The target is a DUF1508 domain-containing protein from Bacillales.

Target sequence: MEGNIQVNGKHYQCECTYDGDSQYNVQVRNGKNVVANYKISAGSEGEVLESAQAHFAADVELGNVKG

Starting antibody Fv, numbered sequentially along each chain: VH: EVQLVESGGGLVQPGGSLRLSCAASGFTLSNNWINWVRQAPGKGLEWVGEILILLGIVTTHYAESVKGRFTISRDDSKNSLYLQMNSLKTEDTAVYYCARPPVKYLGIYLGDPDDAPWGQGTTVTVSS VL: DIVMTQTPLSLSVTPGQPASISCKSSQSLVDTDGDTELNWVLQKPGQSPQRLIYEVSNRDSGVPDRFSGSGSGTDFTLKISRVEAEDVGVYYCMQDYWGLTFGQGTKLEIK

The predicted pose of the binder on its target:
Amino acid sequence: MEGNIQVNGKHYQCECTYDGDSQYNVQVRNGKNVVANYKISAGSEGEVLESAQAHFAADVELGNVKG
Amino acid sequence: EVQLVESGGGLVQPGGSLRLSCAASGFTLSNNWINWVRQAPGKGLEWVGEILILLGIVTTHYAESVKGRFTISRDDSKNSLYLQMNSLKTEDTAVYYCARPPVKYLGIYLGDPDDAPWGQGTTVTVSS
Amino acid sequence: DIVMTQTPLSLSVTPGQPASISCKSSQSLVDTDGDTELNWVLQKPGQSPQRLIYEVSNRDSGVPDRFSGSGSGTDFTLKISRVEAEDVGVYYCMQDYWGLTFGQGTKLEIK
Repeated sequence: MEGNIQVNGKHYQCECTYDGDSQYNVQVRNGKNVVANYKISAGSEGEVLESAQAHFAADVELGNVKG
Repeated sequence: EVQLVESGGGLVQPGGSLRLSCAASGFTLSNNWINWVRQAPGKGLEWVGEILILLGIVTTHYAESVKGRFTISRDDSKNSLYLQMNSLKTEDTAVYYCARPPVKYLGIYLGDPDDAPWGQGTTVTVSS
Repeated sequence: DIVMTQTPLSLSVTPGQPASISCKSSQSLVDTDGDTELNWVLQKPGQSPQRLIYEVSNRDSGVPDRFSGSGSGTDFTLKISRVEAEDVGVYYCMQDYWGLTFGQGTKLEIK
């Protein structure tokens, strides 16, 4: 499943792959540059995108990723 | 020397299944972005799907024309990827290649961008 | 999906003359680092594809300097300053920004 998220006015693509047991592998990308690489618990594909946006926004705010 | 070698092609009837292999040498599958690309006879190159393995986290993505029928998997013990092809159609007839374009993590290339190998290809023929 | 549109689809060139191939992407190929993810791939007769140029203008190892790439954002050009017999084949522009997508290919022949 692919989706889009937005943080600080910038758009990012997400690749989300279900990994069983309500876990998703999530890669946040801008082009071929992976800017975040998460394993996220979610009940649905809609929930995983929302959670990915929240995780990435927090990482950018904390200075863990450039954003 | 970095290489990719495809194998497992052959003749199969419509509705059948076939598993292709892509064996990597000179690098490990970890932290690499590897793609399947096909070429129908007399036609151009068409993307089939991808696998991205990054710090143990794996994603896959497929072209709409193969979604639900094709699955990419890996076998780390053989340093190989597989393309499982189910419910094959005559339009799936092609030479299948694997390719490793460069990928970045946090703005840094995970390998040498000068090093983007293609395999030699393996031929799949879907015919009655 | 990123659509790549390539022109011309066929090119017949007298040896020693220049050639030019155009490629247009349906969206910008510039990533957050400012790198442009446009490549040129050559498939010689009977061979597998091989990358010729990456990130618009960088020649791969062993590629003659008569090959040059240029462009920005969505519009790109491959030029061969003096075509030689070994340059025959099909040239594809390829984006590796998101997935891999290819132009239709340009078949280069010697006139």

All structures and binding changes here come from a computational model, and none is measured in the lab.

## Step 1: Heavy-chain 57 and 59

Heavy-chain I57L and T59R together greatly reduce predicted binding. In the starting CDR-H2, Ile57 rests against target Asn25, Asn37 and Tyr38, while Thr59 fits among Glu15, Thr17, Asn25 and Gln27, hydrogen bonding to the last. The model cannot place the variant reliably. Arginine may be too long despite the nearby glutamate, or leucine's different branching may spoil the fit. The starting design remains the current lead.

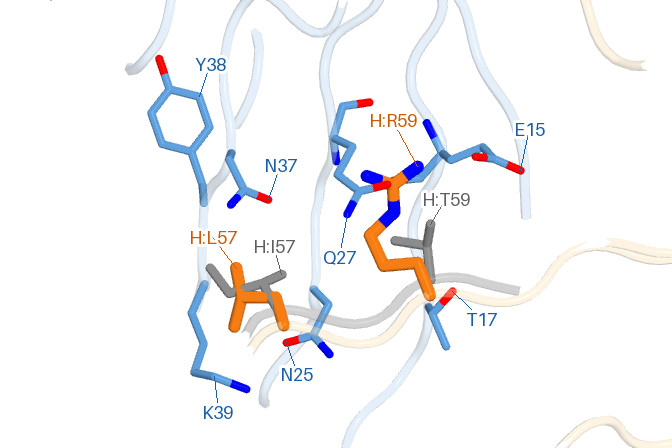
Heavy-chain I57L and T59R overlaid on the earlier pose near target Glu15, Asn25, Gln27 and Asn37, with old side chains gray, new ones orange and target residues blue. Only one of the repeated predictions is pictured each time, with dashes for its possible hydrogen bonds; the description keeps to bonds found in a majority of the models.

## Step 2: Heavy-chain 52 and 59

With heavy-chain L52H and T59D, the antibody is far less likely to bind, by the model. Both original residues touch target Gln27, and no dependable pose emerges without them. Aspartate could be repelled by target Glu15, though the histidine may also contribute.

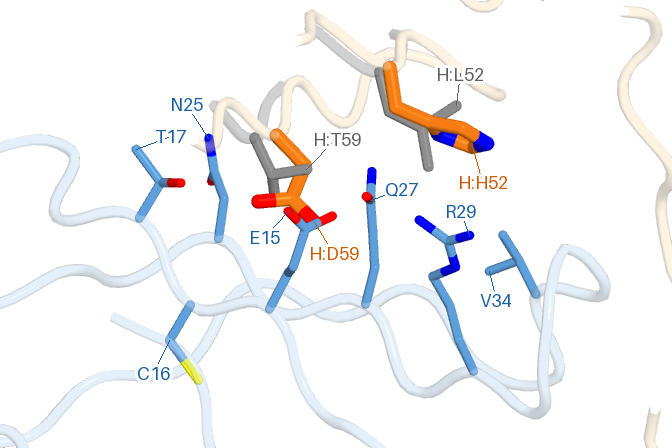
Heavy-chain L52H and T59D overlaid on the earlier pose beside target Glu15, Gln27 and Arg29.

## Step 3: Light-chain 37 and 97

Light-chain E37D and Y97F improve predicted binding, and this variant becomes the current lead. Asp37 keeps the salt bridge to target Lys32 and adds a hydrogen bond to its backbone. Phe97 retains contacts with target Arg29 and Gly31, loses a backbone bond to Lys32 and now touches Asn30. Light-chain Asp33 also gains a hydrogen bond to target Asn33. The shorter acid may let this target turn settle closer, but neither mutation is tested alone.

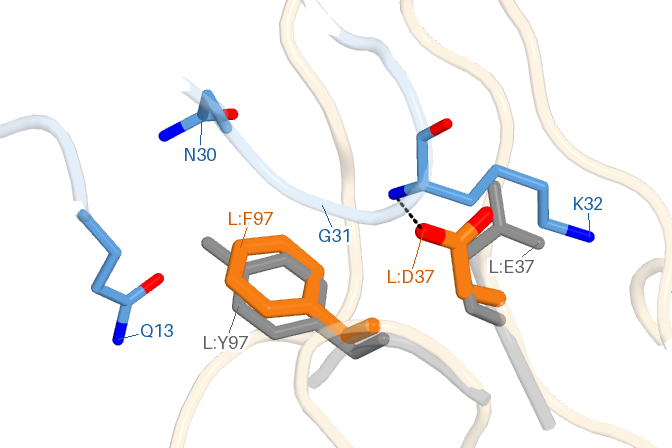
Light-chain E37D and Y97F with target Gln13, Asn30, Gly31 and Lys32.

## Step 4: Light-chain 32

The modelled interaction gets much weaker with light-chain T32W. The CDR-L1 threonine hydrogen bonds to target Asn30 and Asn33. Tryptophan loses those bonds while reaching Tyr12, Val35 and Lys66, and heavy-chain contacts with target Glu15, Lys32 and Asn37 disappear. The bulky ring probably gains its local contacts at the expense of the wider fit.

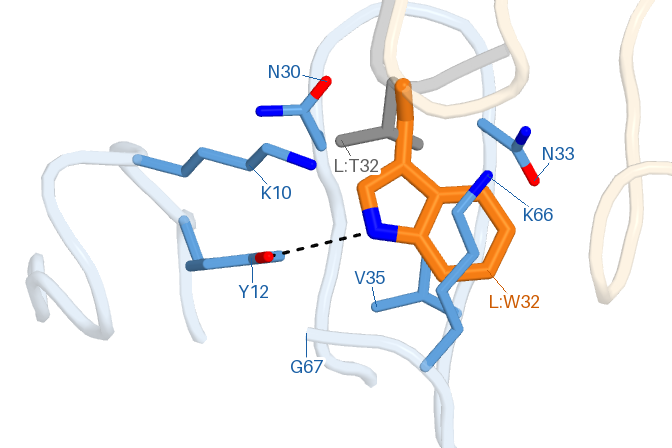
Light-chain T32W among target Tyr12, Asn30, Asn33, Val35 and Lys66.

## Step 5: Heavy-chain 54

Heavy-chain L54T reduces predicted binding. Leucine lies against target Val34 and Asn37; threonine keeps the Val34 contact and adds hydrogen bonds to Gln27 and Asn37. However, heavy-chain Ile57 leaves target Tyr38, and heavy-chain Tyr105 leaves Asn37. The new polar bonds apparently do not repay the lost packing.

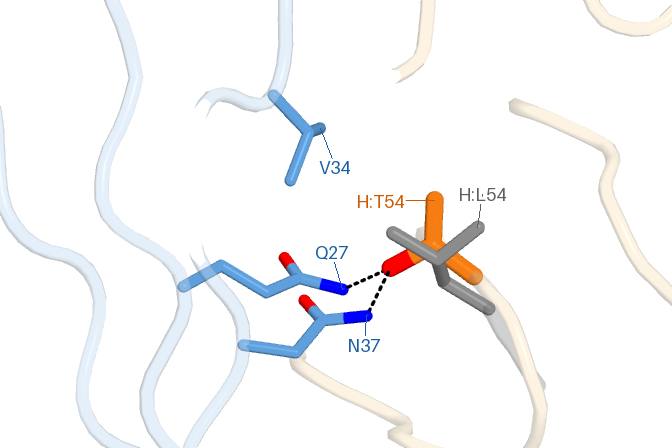
Heavy-chain L54T beside target Gln27, Val34 and Asn37.

## Step 6: Heavy-chain 109 and light-chain 31

Pairing heavy-chain Y109F with light-chain D31G makes the modelled interaction far weaker. Either ring only grazes target Lys32. Asp31 brushes the target turn from Asn30 to Asn33, and glycine skims just Asn30. Such faint contacts explain little. Glycine may loosen CDR-L1, and the variant also loses CDR-H2 contacts with target Gln27 and Asn37.

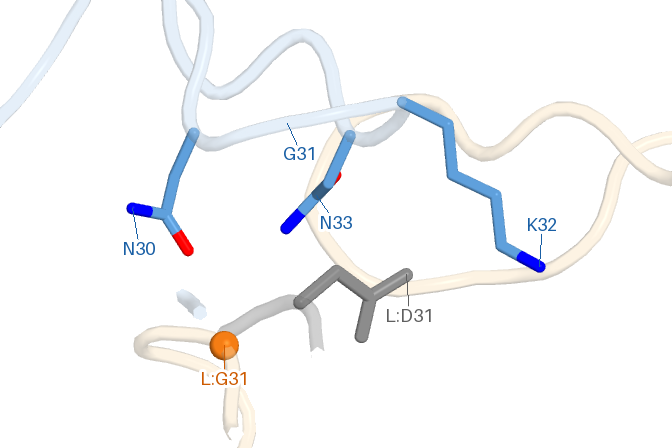
Light-chain D31G near target Asn30, Gly31, Lys32 and Asn33.

## Step 7: Light-chain 97

Predicted binding falls sharply with light-chain F97S. The CDR-L3 phenylalanine sits against target Asn30 and Gly31, with its backbone bonded to Arg29. The serine variant has no reliable placement, suggesting that the ring's bulk supports this part of the interface.

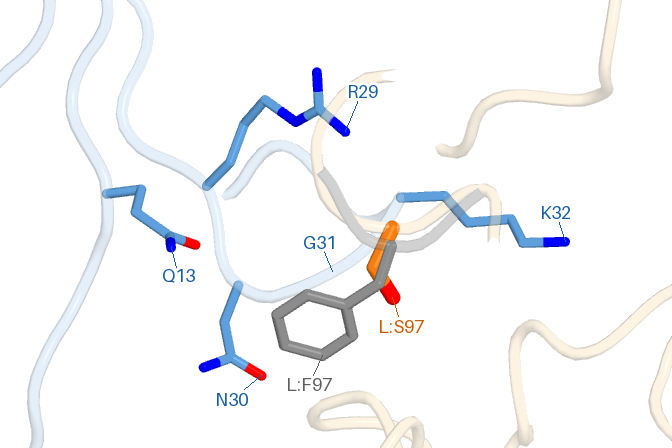
Light-chain F97S overlaid on the earlier pose near target Arg29, Asn30 and Gly31.

## Step 8: Light-chain 32 and 98

Light-chain T32N and W98D leave the design less likely to bind, by the model. Asn32 preserves threonine's contacts with target Asn30 and Asn33. Trp98 covers target Glu2, Gln13 and Arg29, whereas aspartate packs only against Gln13 and brings negative charge close to Glu2 and Glu15. Repulsion and lost surface are plausible causes.

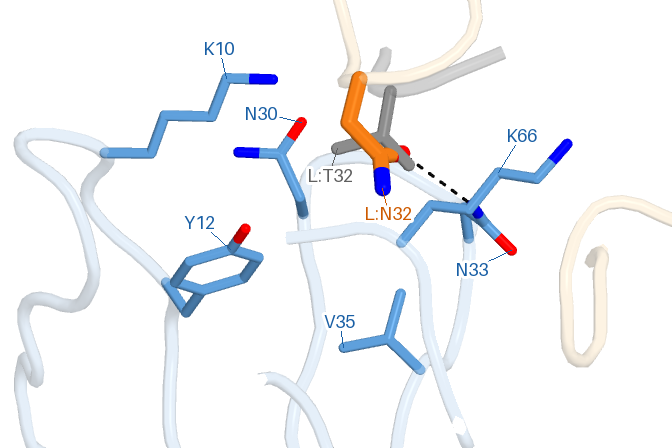
Light-chain T32N with target Lys10, Tyr12, Asn30 and Asn33.

## Step 9: Heavy-chain 59 and 106

Heavy-chain T59W and L106E greatly weaken the modelled interaction. Trp59 spreads onto target Cys16 and Val26 but lacks threonine's hydrogen bond to Gln27, and neighbouring CDR-H2 contacts are lost. In CDR-H3, Glu106 keeps the backbone pairing with target Val34 but gives up Asn33 and Val35. Either site could be responsible.

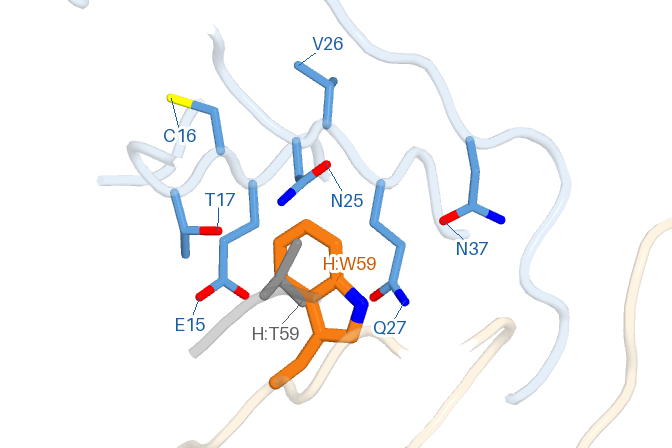
Heavy-chain T59W against target Glu15 to Thr17 and Asn25 to Gln27.

## Step 10: Light-chain 98

On its own, light-chain W98M strongly reduces predicted binding. Tryptophan's contacts with target Glu2, Gln13 and Arg29 give way to a glancing touch on Gly31. The antibody shifts, and heavy-chain Glu50 loses its salt bridge to target Arg29. A flexible hydrophobic chain seems a poor substitute for the broad ring.

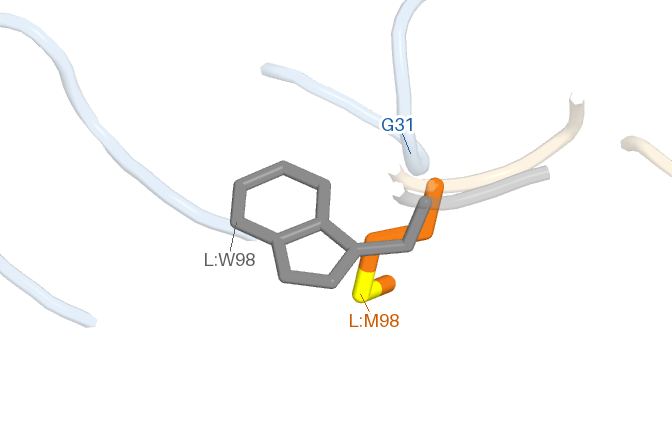
Light-chain W98M near target Gly31, with the old binder overlaid on the new pose.

## Step 11: Heavy-chain 104 and light-chain 31

With heavy-chain K104I and light-chain D31Y, the model finds binding much less likely. Lys104 pairs its backbone with target Lys32 and Val34, while Asp31 lies at the edge of the same turn. No trustworthy pose remains to show why. Branched isoleucine might disturb the pairing, or tyrosine might crowd the turn.

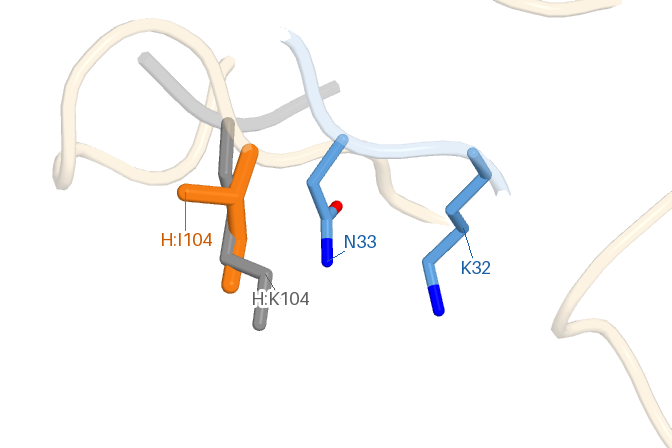
Heavy-chain K104I beside target Lys32 and Asn33.

## Step 12: Heavy-chain 106 and light-chain 98

Predicted binding drops steeply for heavy-chain L106P with light-chain W98Y. The model again fails to settle on a pose. Proline lacks an amide hydrogen and could disrupt Leu106's backbone bonds to target Asn33 and Val34. Tyrosine, meanwhile, may not reproduce tryptophan's fit against target Glu2, Gln13 and Arg29.

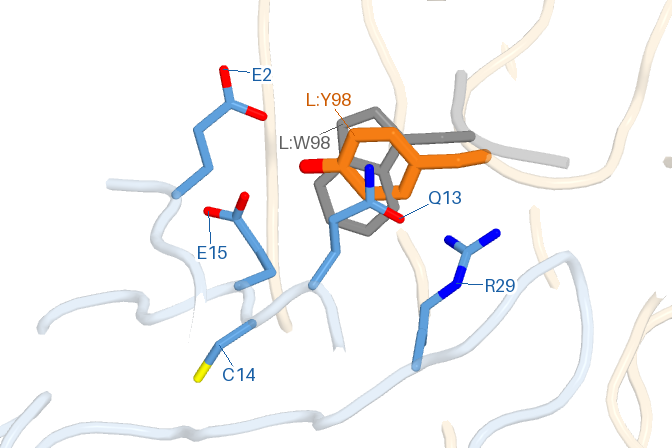
Light-chain W98Y overlaid on the earlier pose near target Glu2, Gln13, Glu15 and Arg29.

## Step 13: Light-chain 32

Light-chain T32N, this time alone, strengthens the modelled interaction and joins the current lead. Asparagine keeps the backbone bond to target Asn30, trades the Asn33 hydrogen bond for bonds to Asn30 and the His11 backbone, and touches Lys10. Heavy-chain Tyr109 also gains a hydrogen bond to target Lys32. A compact amide seems to suit this polar site, and the result points to W98D as the liability in step 8.

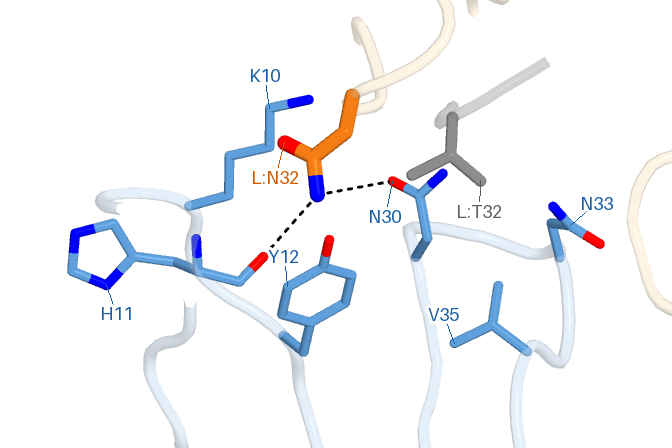
Light-chain T32N among target Lys10, His11, Asn30 and Asn33.

## Step 14: Heavy-chain 109

Heavy-chain Y109Q makes binding less likely, by the model. Tyrosine's hydrogen bond to target Lys32 goes, and glutamine finds no lasting contact. Other contacts with that lysine are both gained and lost, so the tyrosine may help organize its surroundings.

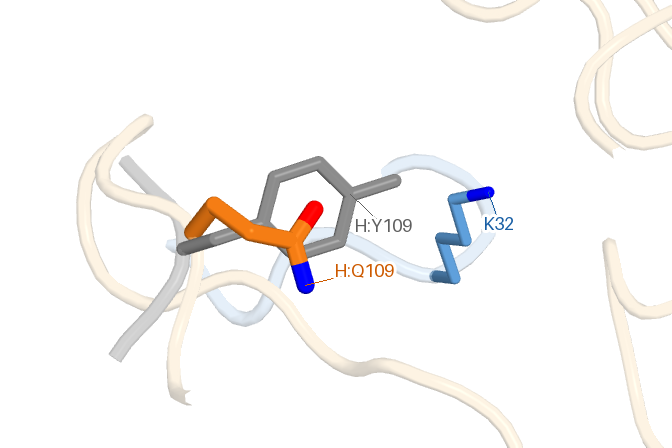
Heavy-chain Y109Q near target Lys32.

## Step 15: Heavy-chain 55 and 106

Predicted binding improves with heavy-chain L55R and L106Q, and both are kept. Arg55, like leucine, only skims target Asn37. Gln106 preserves the backbone bonds to target Asn33 and Val34 and the packing against Val35. Elsewhere, heavy-chain Trp33 reaches target Lys32 and heavy-chain Thr59 reaches Val26, while light-chain Asn32 loses its bond to target His11. These contacts do not clearly explain the gain or assign it to either mutation.

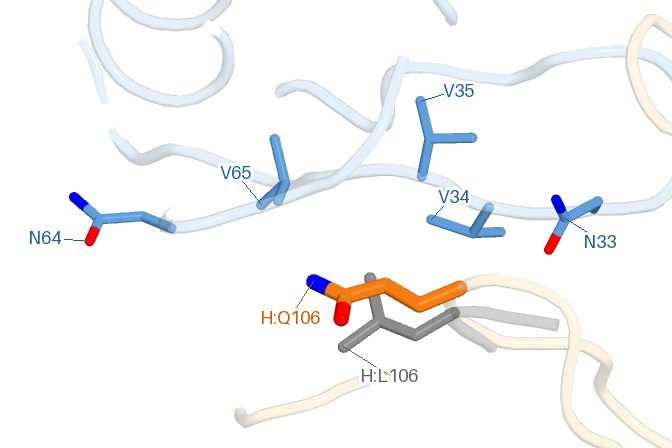
Heavy-chain L106Q beside target Asn33, Val34 and Val35.

## The final design

The best design comes from step 15 and has far better predicted binding than the start. It carries heavy-chain L55R and L106Q with light-chain T32N, E37D and Y97F.

Final sequence: VH: EVQLVESGGGLVQPGGSLRLSCAASGFTLSNNWINWVRQAPGKGLEWVGEILILRGIVTTHYAESVKGRFTISRDDSKNSLYLQMNSLKTEDTAVYYCARPPVKYQGIYLGDPDDAPWGQGTTVTVSS VL: DIVMTQTPLSLSVTPGQPASISCKSSQSLVDNDGDTDLNWVLQKPGQSPQRLIYEVSNRDSGVPDRFSGSGSGTDFTLKISRVEAEDVGVYYCMQDFWGLTFGQGTKLEIK

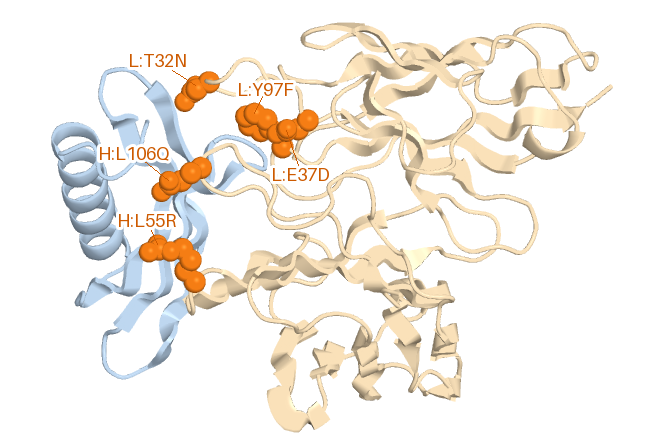
The final complex, with the target pale blue, the binder pale orange and side chains that differ from the start as orange spheres.

## What the target wants

Around the target turn from Asn30 to Asn33, the predictions favor compact polar residues supported by rings: light-chain Asn32, Asp37, Asp96 and Phe97, with heavy-chain Tyr109. Beside target Glu2, Glu15 and Arg29, they favor tryptophan at light-chain 98, while heavy-chain Glu50 supplies a salt bridge to the arginine.

Along the target strands, they favor keeping hydrophobic Leu52, Leu54 and Ile57 and small Thr59 in the heavy chain, although only Leu54 is tested alone. Heavy-chain 104 and 106 pair with target Val34 through their backbones, and either leucine or glutamine at 106 maintains that arrangement.

The predictions argue against bulk at light-chain 32, a small residue at light-chain 97, and an acid or flexible chain at light-chain 98. Paired mutations also suggest avoiding large or charged residues at heavy-chain 59, proline or glutamate at heavy-chain 106, and replacement of light-chain Asp31. Overall, the model favors preserving the fit across both chains over adding contacts at one spot.